# Editing a nanobody against a Spiroplasma proline dipeptidase

Our target is a proline dipeptidase from Spiroplasma, possibly just one domain of it: MYIINKNEVFTSELVFKNSKFICFMSYVETQQDIINFLAKYKDKSATCNCYAYVIGKRRENIYKTDNGEIRNSAGRAILNNILNKELTNIIVLVIKYAGPVLLGFDSLQTIYGAITRKVIDLAPLTKISEYIKVGILFRPLNEIFVKELLSKYNIKITRRDFYRKNLLYTIIVNKTSNWTHELDALIVKGTIYSYKILR

Our starting binder is a nanobody: QVQLQESGGGLVQAGGSLRLSCAASGRTSDIVTMGWFRQAPGKEREFVAAILWRGSFTNYADSVKGRFTISRDNAKNTVYLQMNSLKPEDTAVYYCAASEVNTMSGDFSYWGQGTQVTVSS

A model of the two together, with the target as the first chain:
């Protein structure tokens, strides 16, 4: 999953057969963020204000609306482009200022898709870190050395247990990092006995 | 509070050109849209042009389309109106306006004091 910059609203625009479209895209975490964004960027004087959003690490909160366009011509196209880019915690609003030429379903779907891709292409994407708990088992003699290594990599120790004559650390690691390669090397050196994924 | 200061008005012959400037000061970080309006004597104030403060999206009144260009310089917090091919009908007081919400021809919240543009035949 990817997110965009939290401190910036991105914009794009398109003109098609004298109809003008503007797009605003923002990072969002909460329903209040959605409300605030729409209050600021929706234009009541425009023909249509169509949007979609996705919130959550598992994209558990998804919404789309056509809001005055032909059913499934706007919101679906916007949402599909968000999903295809593996984005979350994002809202995309597309505003239409209609020209004299009426646009059909296929044209609208294409335009809403294109302006959404255009605004997404403006934003640098940051991969969401996915953290997991790992247990590491080692001799107490190595504790200072293990602590220094974990601190060097900014790895958080959440639990310290004493099991028989050994220490068991519960650590939080980035699932997408090279943590397995690093821990395997520590086993080979004898610095730790073993590790296992706890959740 | 946003304060707006227009400049660049004056007298010009028909067919000529003039460039208006509007400097914004105060709490400008919340501005979304800037625009120009005008009011001729005895008439209601009318929309001329608007620009999205972060982006290139613009809207123009039909009466000025193709002759007037709105632009901005965010580093100077300034919006411009380049007026070409001026007609006597363009004679008016021109007002700069700002909004903290997106609006391309709707109501604006902040207004300058205006600058006179007079186009002689």
């Amino acid at each position: 999953m990817y997110i965009i910059n939290k401190n910036e609203v991105f914009t794009s625009e398109l003109v098609f057969k004298n109809s003008k479209f503007i797009c605003f895209m923002s990072y969002v975490e909460t329903q209040q963020d959605i409300i605030n964004f729409l209050a600021k960027y929706k234009d009541k004087s425009a023909t249509c204000n169509c949007y979609a959003y996705v919130i959550g690490k598992r994209r558990e909160n998804i919404y789309k609306t056509d809001n005055g366009e032909i059913r499934n011509s706007a919101g679906r196209a916007i949402l599909n482009n968000i999903l295809n880019k593996e984005l979350t915690n994002i809202i995309v609003l597309v505003i239409k200022y209609a020209g004299p030429v009426l646009l059909g379903f296929d044209s609208l779907q294409t335009i809403y898709g294109a302006i959404t891709r255009k605004v997404i292409d403006l934003a640098p994407l940051t991969k969401i870190s996915e953290y997991i708990k790992v247990g590491i088992l080692f001799r107490p003699l190595n504790e200072i050395f293990v602590k220094e290594l974990l601190s060097k990599y900014n790895i958080k120790i959440t639990r310290r247990d004493f099991y028989r004559k050994n220490l068991l650390y519960t650590i939080i690691v980035n699932k997408t990092s090279n943590w397995t390669h690093e821990l395997d090397a520590l086993i080979v050196k004898g610095t730790i006995y073993s590790y296992k994924i706890l959740r | 509070q946003v304060q707006l200061q227009e400049s660049g008005g004056g007298l010009v012959q028909a067919g000529g050109s003039l460039r208006l400037s509007c400097a914004a000061s105060g709490r400008t970080s919340d501005i979304v849209t800037m625009g120009w309006f005008r009011q001729a004597p005895g008439k209601e104030r009318e929309f001329v042009a608007a620009i999205l403060w972060r982006g290139s999206f613009t809207n123009y009144a039909d009466s000025v389309k193709g002759r007037f260009t709105i632009s901005r310089d965010n580093a100077k917090n300034t919006v411009y109106l380049q007026m070409n091919s001026l007609k006597p009908e363009d004679t008016a007081v021109y007002y700069c306006a700002a909004s903290e919400v997106n609006t391309m021809s709707g109501d604006f919240s902040y207004w300058g004091q205006g600058t006179q543009v007079t186009v002689s035949s």

The site combines strand residues T11, E13, K20, F21, I22, F24, I95 and Y97, helix residues A39, K40 and Y41, and loop residues K42, D43 and S45. The nanobody approaches mainly through CDR2 and CDR3, and we number it sequentially, without an antibody scheme.

Every structure and outcome here is computed, with nothing measured in the lab. Each step edits the baseline, meaning the best design so far.

## 1. F57->Y + N59->F

Taken as a pair, these CDR2 edits may well bind the target far less tightly than the baseline. Binder F57 rests against target E13, K20, I22 and Y97, with a backbone hydrogen bond to E13, while N59 only grazes K20. The variant has no reliable placement, and this step cannot separate the edits.

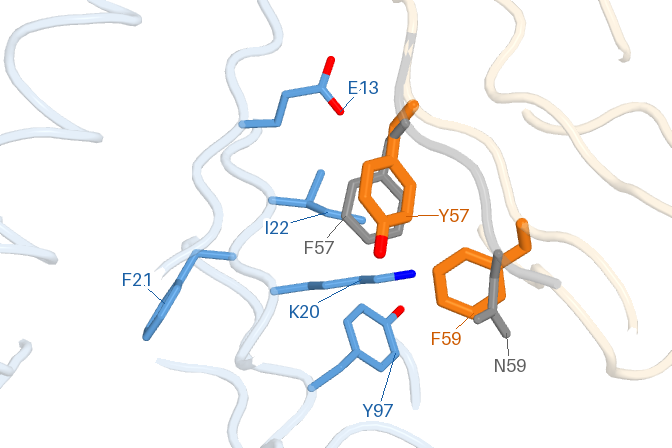
F57->Y + N59->F near target E13, K20, I22 and Y97, with old side chains gray, new ones orange and target residues blue. Each close-up shows one of several predicted models, with close polar atoms joined by dashes; the description keeps to bonds found in a majority of the models.

## 2. S56->T + N102->D

This variant's predicted binding falls far below the baseline. Binder S56 hydrogen-bonds to target E13. In CDR3, N102 lies against target F24 and Y41 and hydrogen-bonds to the backbones of K40 and Y41. Aspartate would bring charge to an aromatic patch, but with no trustworthy pose and a second edit, that explanation is tentative.

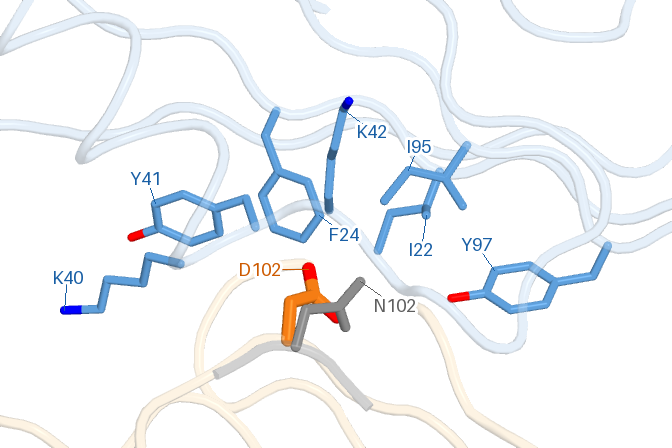
N102->D laid onto the earlier design's pose, near target F24, K40 and Y41.

## 3. N102->A

Versus the baseline, this is probably a much weaker binder. Alanine removes the amide and most of the reach toward target F24 and Y41, and no convincing pose emerges. Backbone hydrogen bonding remains chemically possible, so the side chain itself seems to matter.

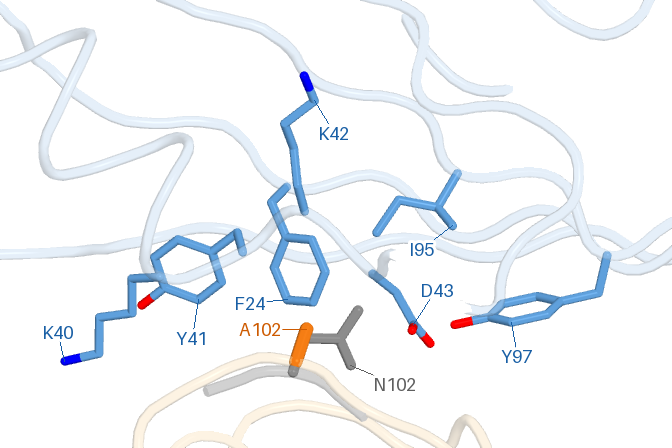
N102->A near target F24, K40 and Y41.

## 4. M104->H

Our predicted verdict on this CDR3 edit is a severely impaired binder. M104 leans on target Y97 and makes a backbone hydrogen bond to D43. Histidine is stiffer and more polar, and may not settle against that ring as methionine does, though the variant's pose is too uncertain to tell.

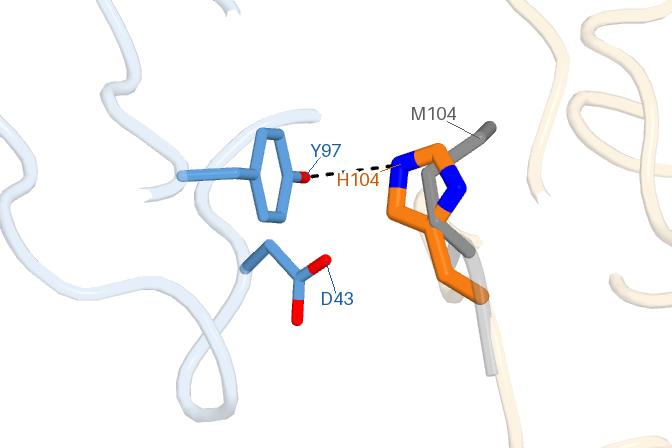
M104->H beside target D43 and Y97.

## 5. S56->F + F57->Y

Applied together, these edits are predicted to be detrimental to binding. Binder position 56 gives up the hydroxyl that bonds to target E13, while position 57 gains one beside I22 and Y97. Again we have no dependable pose, and either change could contribute.

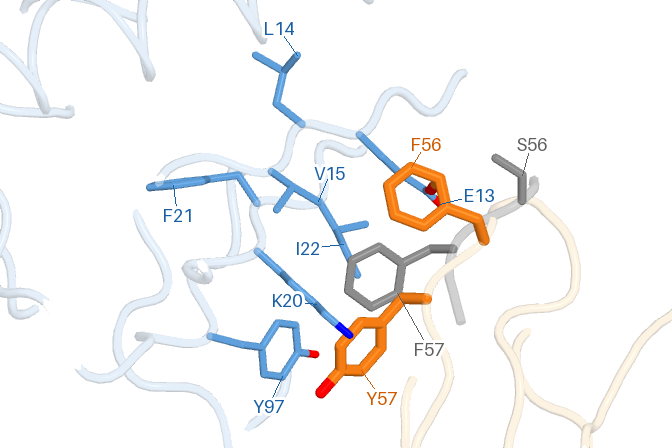
S56->F + F57->Y near target E13, K20, I22 and Y97.

## 6. F57->Y

Taken alone, this edit may well make binding far weaker than the baseline's. The added hydroxyl is enough to leave the pose unresolved, perhaps because the ring's seat among target K20, I22 and Y97 offers it no room or partner. That could account for step 1, though nothing in the contacts tells us why step 5 suffers less.

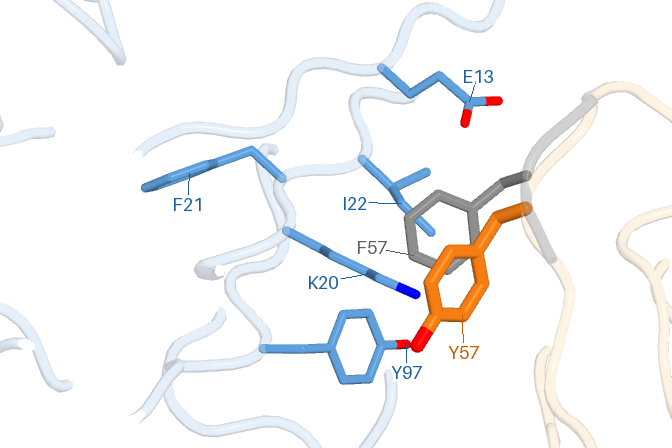
F57->Y among target E13, K20, I22 and Y97.

## 7. N59->K + E100->L

In the prediction, this variant underperforms the baseline badly. Binder N59 only brushes target K20, and E100 in CDR3 only brushes K40. Adding a positive charge and removing a negative one near lysines could be unfavorable, but such light contacts hardly explain why no reliable pose survives.

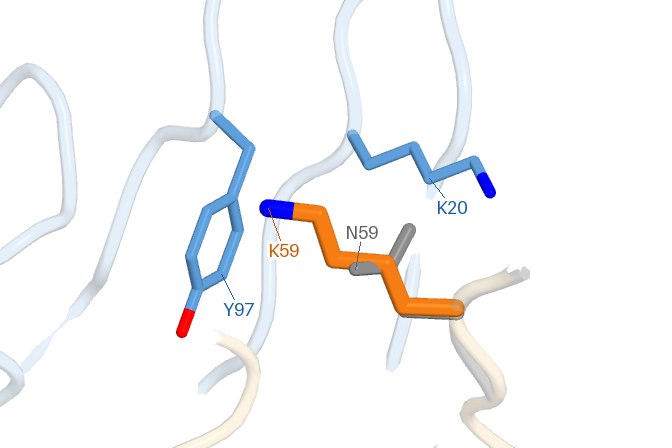
N59->K near target K20 and Y97.

## 8. N102->F

Versus the baseline, this variant is probably the stronger binder by a wide margin. Phenylalanine keeps the contacts with target F24 and Y41 and the backbone hydrogen bond to K40, and it now reaches I22, D43 and I95. The hydrogen bond to Y41 goes, as does binder L52's contact with I22. We can infer that filling this largely hydrophobic patch outweighs both losses, and we carry F102 forward.

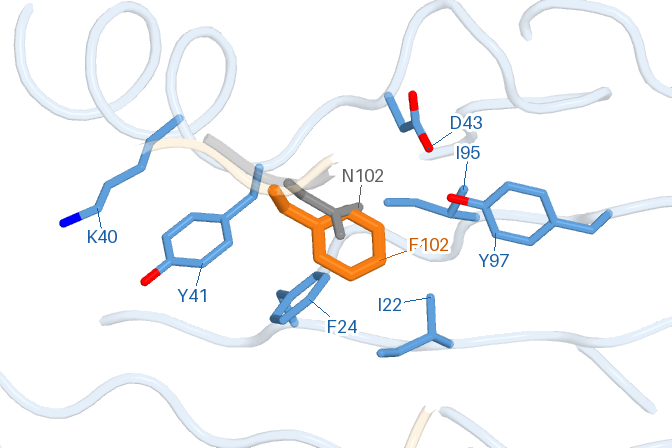
N102->F among target I22, F24, Y41 and I95.

## 9. L52->F + S105->G

Here the predicted verdict is an improved binder. In CDR2, L52 touches just target F24, whereas F52 also covers T11 and I22. In CDR3, glycine gives up S105's hydrogen bond to target S45 and scarcely meets it. Broader packing is a plausible explanation, but neither edit is tested alone. Both join the baseline.

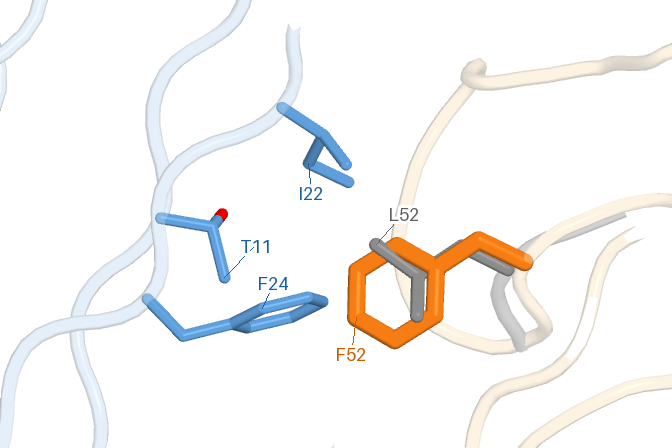
L52->F against target T11, I22 and F24.

## 10. T58->V

Applied to this binder, the edit is predicted to be about neutral. This CDR2 position hydrogen-bonds to target K20 through its backbone, and the similarly shaped valine preserves that bond. The hydroxyl appears dispensable, but with no clear gain we keep T58.

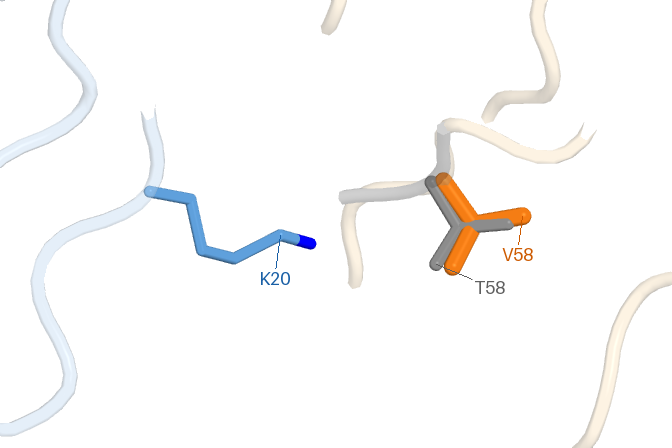
T58->V beside target K20.

## 11. F102->I

On its own, this edit may well leave binding far weaker. The baseline's F102 ring touches target I22, F24, Y41, D43, I95 and, by now, Y97. Isoleucine is hydrophobic but shorter and branched near the backbone, and it yields no credible pose. Shape seems to count as well as greasiness.

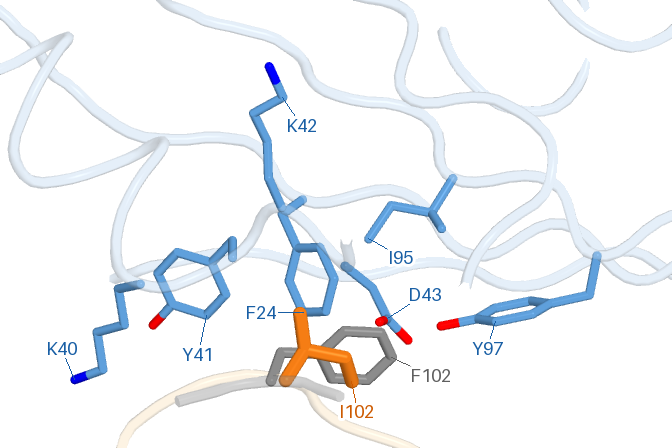
F102->I near target F24, Y41, I95 and Y97.

## 12. V101->P + F102->P

This variant's modelled binding trails the baseline by a long way. Binder V101 rests on target K40, and F102 bonds to that residue's backbone. Prolines remove the ring and the backbone NH groups while constraining CDR3. Any of these changes could be why no firm pose appears.

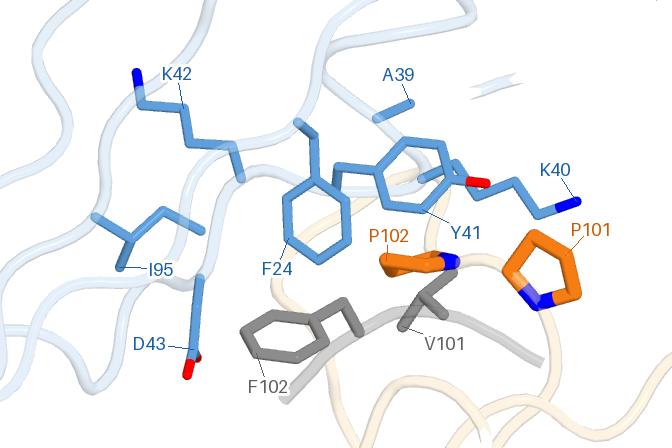
V101->P + F102->P laid onto the earlier design's pose, near target F24, K40 and Y41.

## 13. F102->N

Versus the baseline, this reversion is probably a far weaker binder. Asparagine cannot span the patch from target Y41 to I22 and I95, which fits step 8. It no longer even gives a reliable pose, so F52 and G105 apparently cannot compensate for the missing ring.

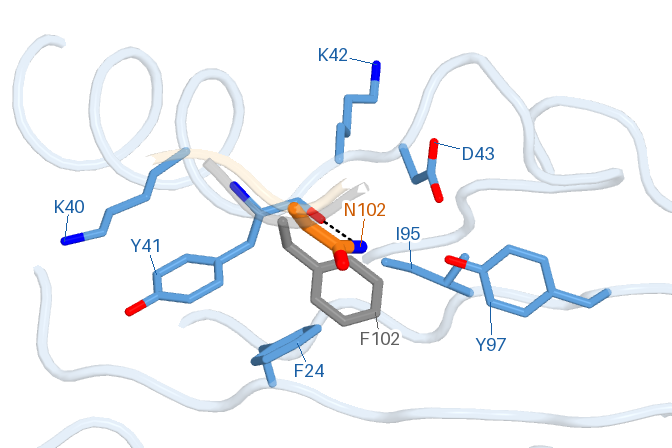
F102->N near target F24, Y41 and I95.

## 14. S56->L + F102->Y

The predicted verdict for this pair is a strongly impaired binder. Y102 retains phenylalanine's contacts and adds a hydrogen bond to target Y97. L56 only skims target E13, as S56 now does, but binder F57 loses its backbone hydrogen bond to E13. Disturbing CDR2 or burying a hydroxyl might be responsible; the contacts do not settle which.

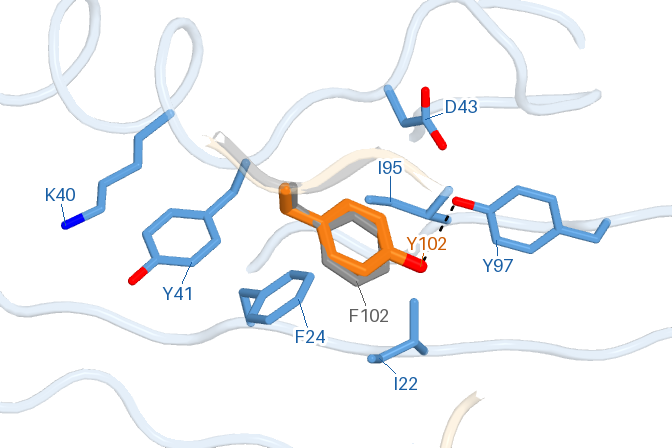
F102->Y among target F24, Y41, I95 and Y97.

## 15. F57->V + T103->R

Applied together, these edits are predicted to be highly detrimental. V57 keeps only target I22, losing E13 and its hydrogen bond along with K20, F21 and Y97. In CDR3, T103 hydrogen-bonds to target D43, whereas arginine merely grazes K42 and D43 despite the chance of a salt bridge. Both loops lose contacts, so we cannot divide the blame.

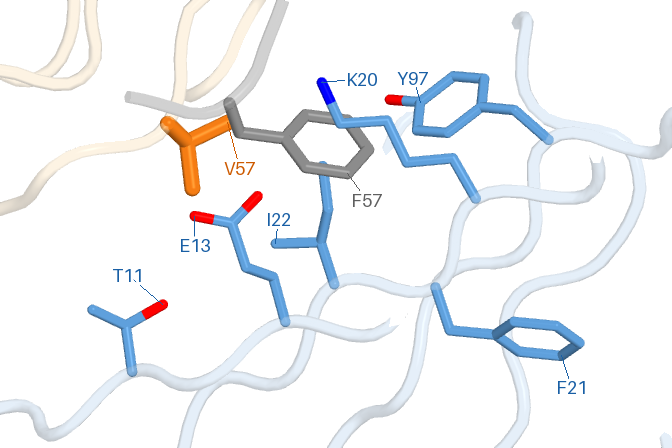
F57->V near target E13, K20, I22 and Y97.

## 16. F52->L + F102->L

Taken as a pair, these leucines may well bind far less tightly than the baseline. L52 retreats to target F24. L102 holds F24, Y41, D43 and the K40 backbone bond but loses I22, I95 and Y97. Elsewhere, binder F57 leaves target F21 and T103 loses its bond to D43, while V32 in CDR1 gains contact with K40. The smaller side chains seem to underfill the site, though their effects are not separated.

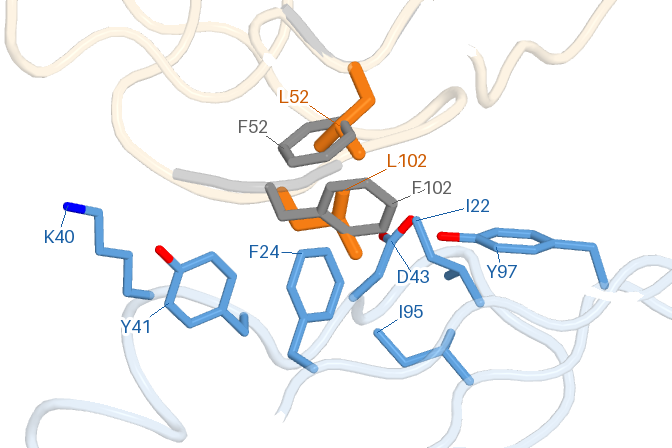
F52->L + F102->L near target I22, F24, Y41 and I95.

## What this target wants

The best design comes from step 9, carries L52->F + N102->F + S105->G, and is predicted to bind far better than the start: QVQLQESGGGLVQAGGSLRLSCAASGRTSDIVTMGWFRQAPGKEREFVAAIFWRGSFTNYADSVKGRFTISRDNAKNTVYLQMNSLKPEDTAVYYCAASEVFTMGGDFSYWGQGTQVTVSS

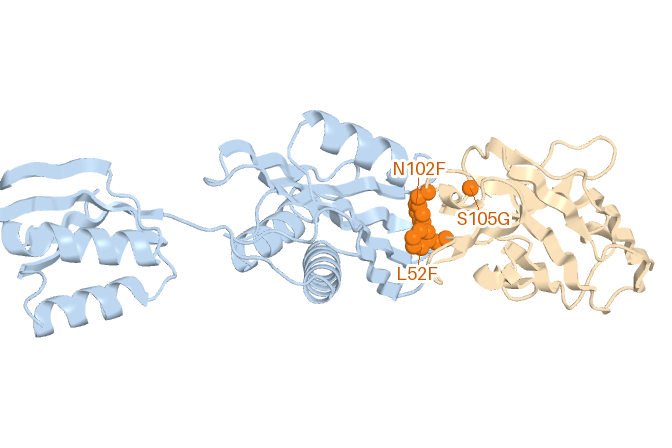
The final complex, with the target pale blue, the binder pale orange and side chains that differ from the start as orange spheres.

The predictions favor phenylalanines spread across the target's hydrophobic strand surface. The clearest case is binder F102, which fills the patch around target I22, F24, Y41, I95 and Y97. Binder F57 covers target K20, F21, I22 and Y97. Binder F52 adds coverage of T11, I22 and F24, although its evidence comes only from paired edits.

Around these rings, the predictions favor keeping the backbone hydrogen bonds from binder 57 to target E13, 58 to K20, 102 to K40 and 104 to D43. Position 58 accepts threonine or valine. The favored design also retains compact V101 against target K40, polar T103 bonded to D43, and flexible M104 against Y97.

They argue against alanine, asparagine or isoleucine at 102, tyrosine at 57 and histidine at 104. Aspartate, proline, leucine and tyrosine at 102 also fare badly, though only in combination with other edits. On this modelled surface, well-fitted nonpolar rings look more valuable than extra side-chain hydrogen bonds.